Interviewer: The target is a DUF1934 domain-containing protein from Sharpea.

Target sequence: MNKKYIYKSVINHGSFKESVSYEEKGKYHYDQGNHVVKFVSNGEKFEISYNDHHVSLKHGQSNLFLSTFEEIENDYVTQYGVMHLTTRVLKLESAENKLSLIYELVVQGEVVSTVYIMLRGQELSDEA

Starting binder: EKEWLIFLHFPILVPFRREPGMTLEEVYEAVAKQQGAEMRVLSETPDEVVFEYRYPDGSKITITVDKDQ

Structure prediction before any mutation:
């Protein structure tokens, strides 16, 4: 199913905050208890998979996993090599057309960022 | 002291190791270069700066930075 998605993020780095907003078309499906959203941007495929307890953010070989049950240690692939990132979820709300997520990124035992994500989906009109 | 900054320029986490004394503009310019993007400053006030990244495929993002920490 094709939808229009509005994505907003705020990252608090401590000494400053960054806000980013996008609007993109994406494809939605539901698979084995997860809401799955796929985008194509700049020739690359991106995927967000989520439910009430878990979030997976994927692009290329880079994967970030988050869980409300426990902190997750991630081996995050970047252009500079692999970063060892721990994610700690503070809040997660999920619905078919909504992901609201707050999490901390922890590096070597220190919180380096607090991340706020809102994803909202709207069905596209197929009026001819 | 160097510190890790991890940007989320959807859909990409972009790690960056900030050198002591770098300004926010210098940091964001360096991050743009890592992504192959051109950066310009759209506006700046004492409390806020707005950057635009323009990517080779013609796509753009607007990044609002709140300096009130």
């Amino acid at each position: 199913m094709n939808k229009k998605y509005i994505y907003k993020s705020v990252i608090n780095h401590g000494s400053f905050k960054e806000s980013v907003s996008y609007e993109e078309k994406g494809k939605y499906h539901y698979d084995q208890g997860n809401h799955v959203v796929k985008f194509v941007s700049n020739g690359e495929k991106f995927e967000i998979s989520y439910n009430d307890h878990h979030v997976s953010l994927k692009h290329g070989q880079s994967n970030l996993f988050l869980s409300t049950f426990e902190e997750i240690e991630n081996d995050y692939v970047t252009q500079y090599g692999v970063m060892h990132l721990t994610t700690r979820v503070l809040k997660l709300e999920s619905a078919e057309n909504k992901l609201s997520l707050i999490y901390e990124l922890v590096v070597q035992g220190e919180v380096v960022s607090t991340v706020y994500i809102m994803l909202r989906g709207q069905e596209l009109s197929d009026e001819a | 002291e160097k510190e890790w900054l991890i940007f989320l320029h959807f859909p990409i986490l972009v790690p960056f190791r900030r050198e002591p004394g770098m300004t926010l503009e210098e940091v964001y310019e360096a991050v743009a270069k890592q992504q192959g993007a051109e950066m310009r400053v759209l506006s700046e006030t004492p409390d806020e700066v707005v950057f635009e990244y323009r990517y080779p495929d013609g796509s753009k993002i607007t990044i609002t930075v709140d300096k009130d920490q």

Designer: Every structure and binding outcome here is computed, not measured.

Interviewer: The first trial is Asp68Asn, at a binder loop residue with no steady target contact. Verdict?

Designer: Predicted to be about neutral. The asparagine only grazes target Ser15 and Phe16, probably too lightly to matter. The starting design remains the template.

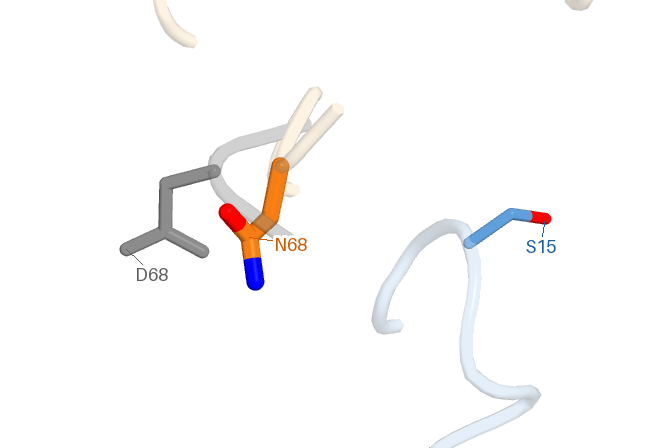
Asp68Asn beside target Ser15, with the old side chain gray, the new one orange and target residues blue. In every panel, a dashed line is a polar contact in that particular model; the discussion ignores those that don't recur across predictions.

Interviewer: Binder Pro15, in strand 2, rests against target Thr78 and Met83. What does Pro15Ile do to affinity?

Designer: Raises it, in the prediction, so this becomes the template. Isoleucine keeps both contacts and adds target Tyr76 and Tyr80, while binder Arg17 gains a backbone hydrogen bond to Tyr80. A branched hydrophobic residue probably suits both the strand and this patch better than proline.

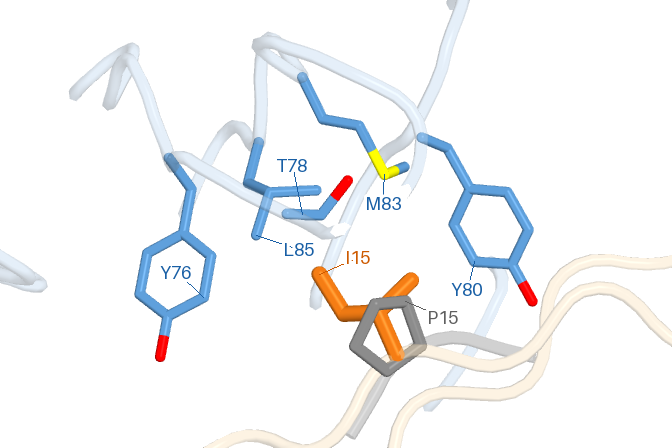
Pro15Ile with target Tyr76, Thr78, Tyr80, Met83 and Leu85.

Interviewer: Around binder strand 1, Glu3 brushes target Ser15, Leu5 meets His13 and Phe16, Ile6 meets Leu105, and Leu8 meets Ile11 and Ile117. Would Glu3His/Leu5His/Ile6Leu/Leu8Val make binding worse or better?

Designer: Worse, as modelled. Backbone hydrogen bonds form to target His13 and Glu18, but packing against His13, Leu105 and Ile117 goes. Thinner hydrophobic coverage may be responsible, though no single edit can be blamed.

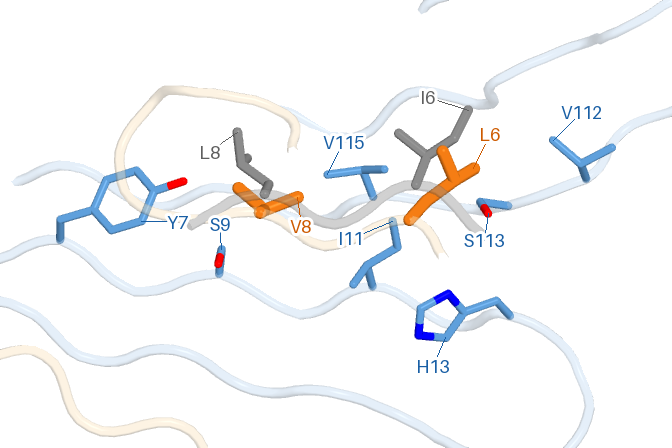
Leu8Val and Ile6Leu near target Ile11, His13 and Val115.

Interviewer: Binder Arg17, in strand 2, lies against target Tyr80 and makes that backbone hydrogen bond. Arg17Trp: keep or toss?

Designer: Toss; predicted binding worsens. Tryptophan keeps both interactions, so the contacts don't explain the drop.

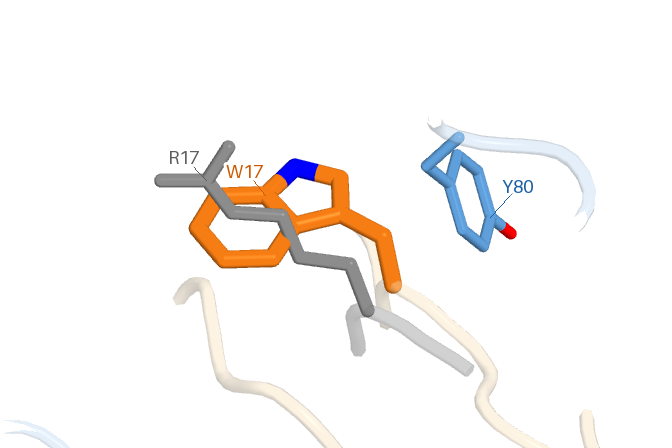
Arg17Trp beside target Tyr80.

Interviewer: Binder Phe7, in strand 1, leans on target Phe16. Verdict on Phe7Leu?

Designer: Computed to be detrimental, even though leucine reaches target His13 and Glu18 as well as Phe16. The aromatic ring may provide packing that a smaller side chain cannot.

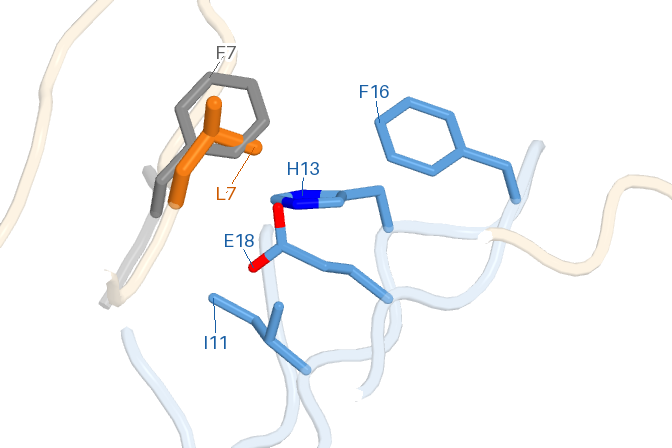
Phe7Leu with target Ile11, His13, Phe16 and Glu18.

Interviewer: Binder Pro11, in the loop between strands 1 and 2, touches target Phe46. What does Pro11Leu do to affinity?

Designer: Reduces it, by prediction. The binder adopts a different pose, with leucine against target Thr78. The loop may lack room for it in the original arrangement.

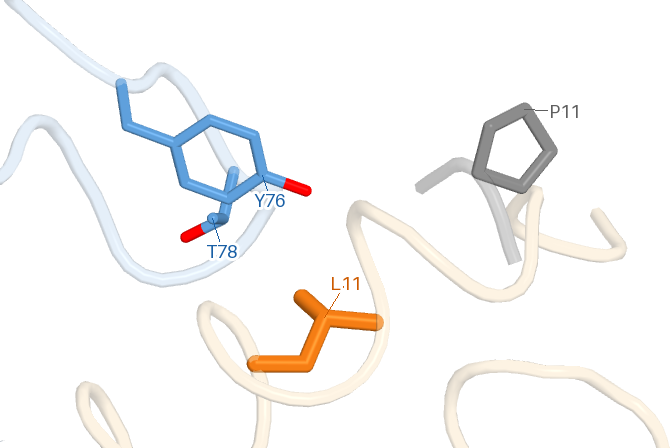
Pro11Leu near target Tyr76 and Thr78, with the old binder laid onto the new pose.

Interviewer: Binder Leu8 contacts target Ile11 and Ile117, and loop residue Phe10 meets Tyr7, Tyr22 and Phe39. From the binder's helix, Leu24 and Tyr28 touch target Phe16, with Tyr28 also hydrogen-bonding to Glu18. Is Leu8Phe/Phe10Tyr/Leu24Val/Tyr28Val worse or better?

Designer: Predicted worse. Position 8 shifts to target Phe16 and Glu18, position 10 trades its aromatic partners and a backbone hydrogen bond for Val20, and position 28 loses steady contact. Any of those losses could contribute.

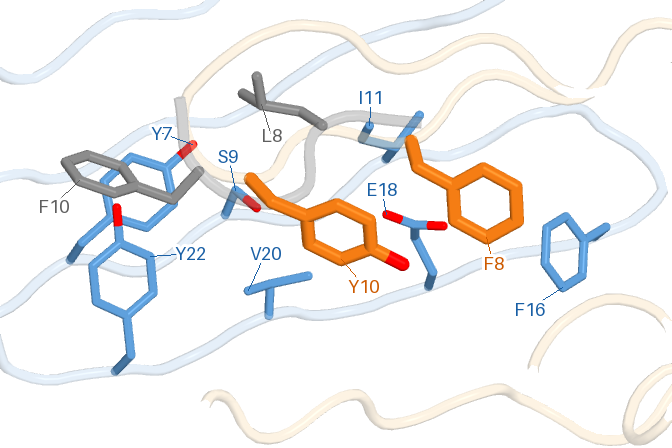
Leu8Phe and Phe10Tyr near target Tyr7, Phe16, Glu18, Val20 and Tyr22.

Interviewer: Back to binder Pro11, against target Phe46. Pro11Gly: keep or toss?

Designer: Keep; modelled binding improves, and this is the new template. Glycine only skims target Tyr7, Tyr22 and Phe46, while binder Phe10 gains Ser41. The benefit may come from backbone freedom that lets the loop settle.

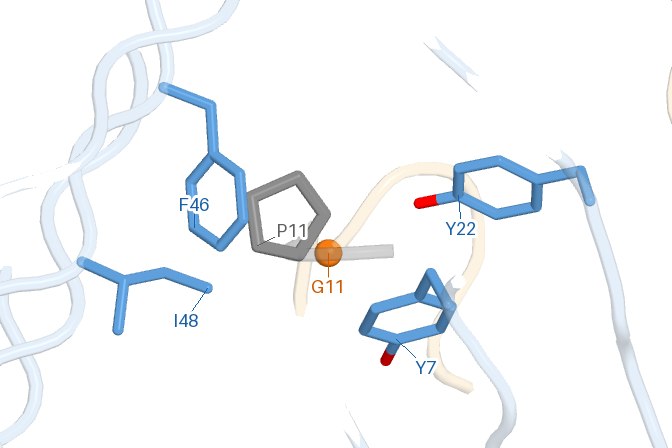
Pro11Gly with target Tyr7, Tyr22, Phe46 and Ile48.

Interviewer: Binder Glu1 has no steady contact, and Ile6 touches target Leu105 and makes a backbone hydrogen bond to His13. Binder Gln35 grazes target Asn42, while Asp57 rests against it and hydrogen-bonds to its backbone. Verdict on Glu1Arg/Ile6Val/Gln35Phe/Asp57Glu?

Designer: Roughly neutral in the prediction, so the template stays. Valine keeps its contacts and adds target Ser113, while glutamate stays against Asn42 without the hydrogen bond. Gains and losses may cancel.

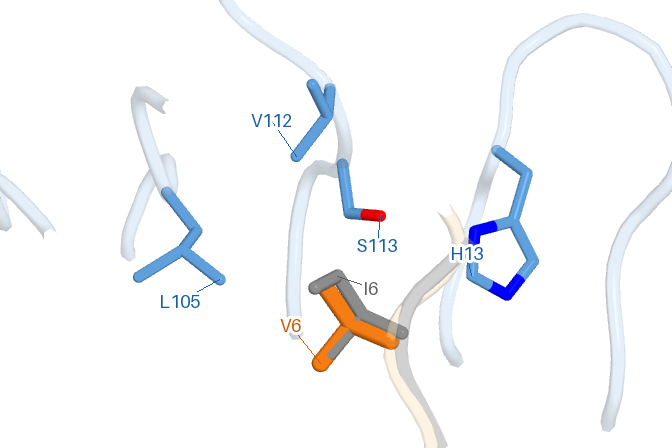
Ile6Val with target His13, Leu105, Val112 and Ser113.

Interviewer: Binder Gly11 sits lightly by target Tyr7, Tyr22 and Phe46. What does Gly11Ala do to affinity?

Designer: Reduces predicted affinity sharply. The pose changes, leaving alanine just brushing target Tyr76. With leucine also shifting the pose, this loop seems to need a shape that glycine allows and proline approximates.

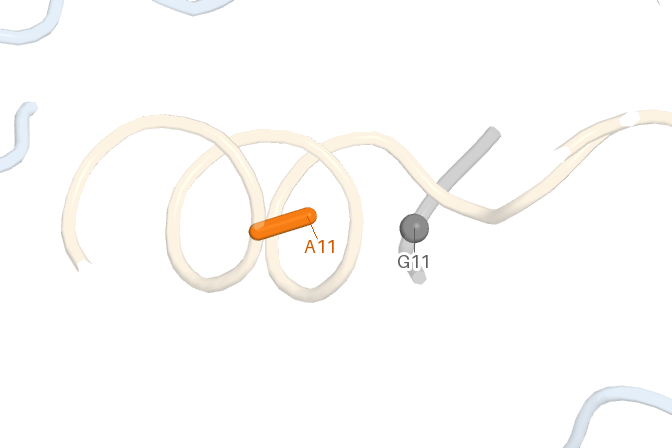
Gly11Ala, with the old binder laid onto the new pose and no target residue close enough to draw.

Interviewer: Binder Asp57, in a loop, has that hydrogen bond and packing with target Asn42. Would Asp57Asn be worse or better?

Designer: Far worse, as computed. Asparagine loses the bond and only grazes target Ser41 and Asn42. Glutamate also lost it, in a neutral combination, so the negative charge may matter more than the bond.

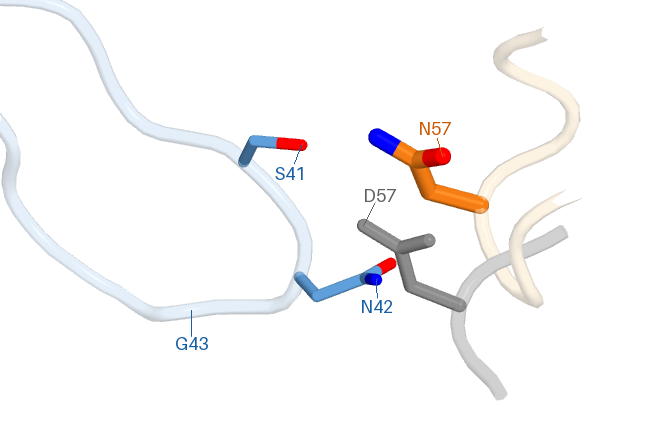
Asp57Asn with target Ser41, Asn42 and Gly43.

Interviewer: Binder Leu8 meets target Ile11 and Ile117, Ile12 meets His59, and Ile15 meets Thr78, Met83 and Leu85. Binder Asp66, in strand 5, pairs backbones with target Lys17. Leu8Gln/Ile12Thr/Ile15Val/Asp66Glu: keep or toss?

Designer: Either; predicted binding hardly changes, and the template stays. Glutamine hydrogen-bonds to target Tyr103 and threonine to His59, valine swaps Leu85 for Tyr80, and the Lys17 pairing survives. New polar bonds may offset lost hydrophobic packing.

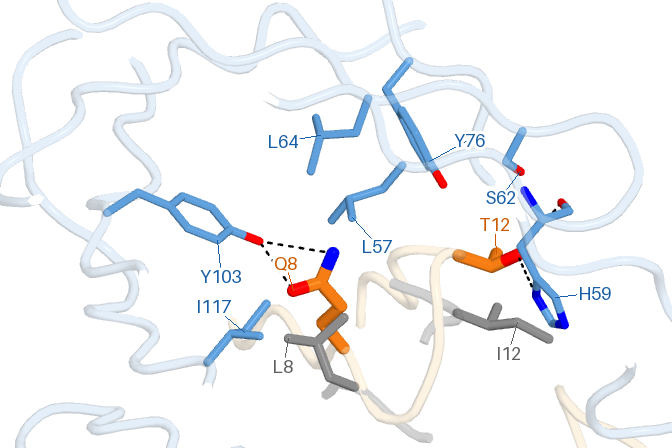
Leu8Gln and Ile12Thr near target His59, Ser62, Tyr103 and Ile117.

Interviewer: Binder Arg18, in strand 2, makes only glancing contact with target Phe16. Verdict on Arg18Tyr?

Designer: Strongly detrimental, by prediction. Tyrosine has no steady contact, and binder strand 1 loses its packing with target Leu105 and a hydrogen bond to Glu18. The effect is probably indirect.

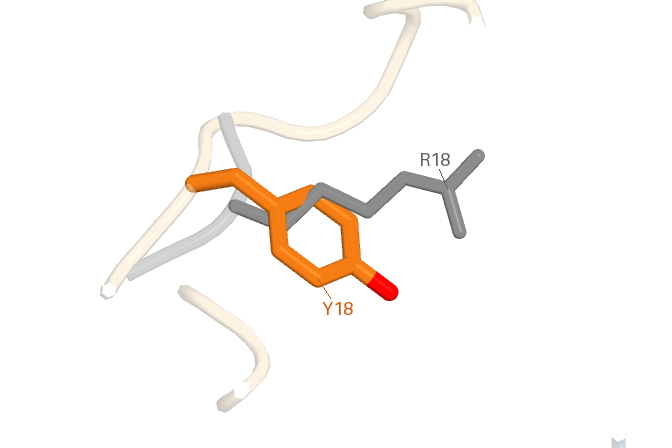
Arg18Tyr, with the old binder laid onto the new pose and no target residue close enough to draw.

Interviewer: Binder Tyr28, in the helix, lies against target Phe16 and Glu18 and hydrogen-bonds to the latter. What does Tyr28His do to affinity?

Designer: Reduces it greatly in the model. Histidine keeps the hydrogen bond but loses the packing. Valine also lost that packing in an earlier combination, suggesting that the larger ring matters.

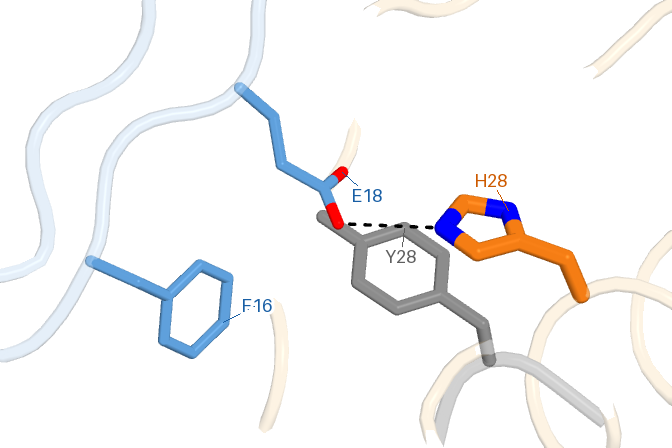
Tyr28His with target Phe16 and Glu18.

Interviewer: Binder Ile63, in strand 5, covers target Glu18 and Val20. Would Ile63Ser be worse or better?

Designer: Predicted worse. Serine hydrogen-bonds to target Glu18 but gives up Val20, and binder His9 loses its own bond to Glu18. The new bond apparently cannot replace hydrophobic cover.

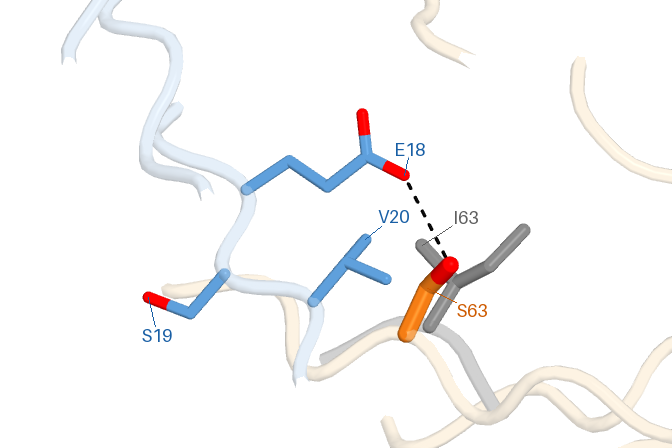
Ile63Ser with target Glu18, Ser19 and Val20.

Interviewer: Binder Leu8 contacts target Ile11 and Ile117, Ile61 in strand 5 brushes Tyr22, Asp66 pairs with Lys17, and Asp68 has no steady partner. Leu8His/Ile61Leu/Asp66Glu/Asp68Asn: keep or toss?

Designer: Keep; computed binding improves, making this the template. Histidine retains both target isoleucines and hydrogen-bonds to Tyr103, combining what leucine and glutamine each offered. Binder Leu61 settles against target Val20 and Tyr22, Glu66 keeps Lys17, and Asn68 makes only faint contact. Positions 8 and 61 are plausible contributors, but neither edit is isolated.

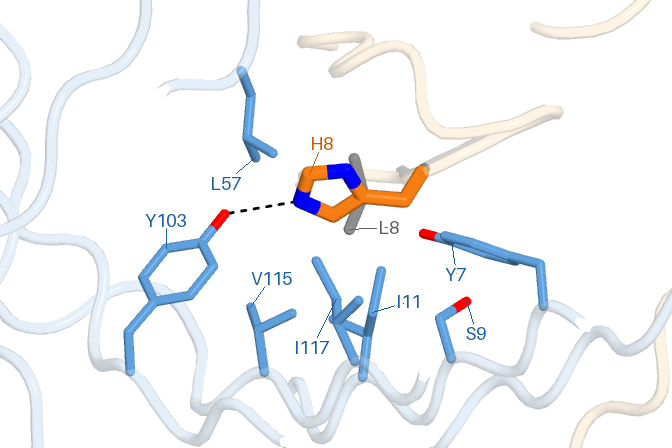
Leu8His near target Ile11, Tyr103 and Ile117.

Interviewer: Binder Phe7 now only grazes target Ile11 and Glu18. Verdict on Phe7Val?

Designer: Predicted to be highly detrimental. Valine touches target Glu18, but binder His9 loses its hydrogen bond to Glu18, and Gly11 its backbone bond to Tyr22. Since leucine also fared worse, the ring may help hold strand 1 in place.

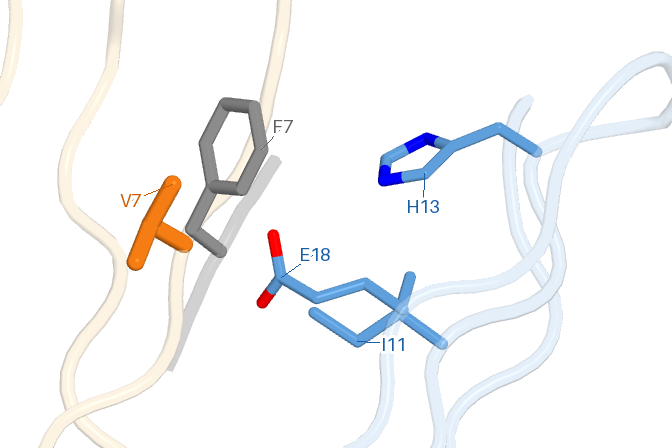
Phe7Val with target Ile11, His13 and Glu18.

Interviewer: Which design is best overall?

Designer: The one carrying Leu8His/Pro11Gly/Pro15Ile/Ile61Leu/Asp66Glu/Asp68Asn. Its predicted binding is far better than the starting design's, and the modelled interface is confident.

Final binder: EKEWLIFHHFGILVIFRREPGMTLEEVYEAVAKQQGAEMRVLSETPDEVVFEYRYPDGSKLTITVEKNQ

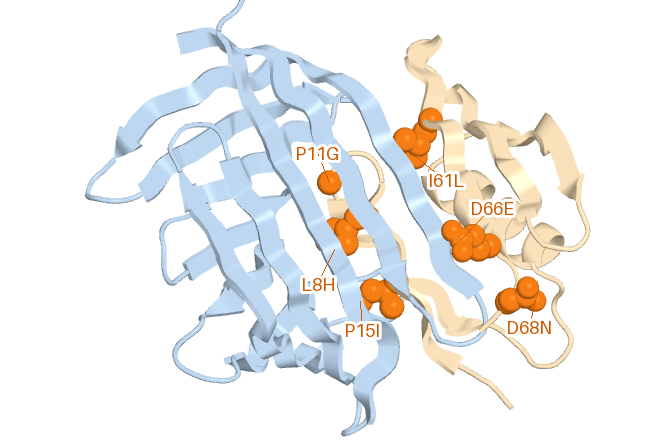
The final complex, with the target pale blue, the binder pale orange and side chains that differ from the start as orange spheres.

Interviewer: What does this target want from a binder?

Designer: The predictions favor backbone pairing between binder strand 5 and target Lys17 and Ser19, with hydrophobic side chains at binder 61 and 63 over target Val20. They favor tyrosine at binder 28 against target Phe16 and Glu18, and isoleucine at 15 against Thr78, Met83 and Leu85. In the best design, binder Trp4, Ile6 and Leu13 add hydrophobic contact, while His8 both packs and hydrogen-bonds.

They also favor glycine at binder 11, an acidic residue at 57, phenylalanine at 7 and arginine at 17 and 18. They argue against alanine or leucine at 11, shrinking 7, 28 or 63, and assuming that a residue with little target contact is free to change.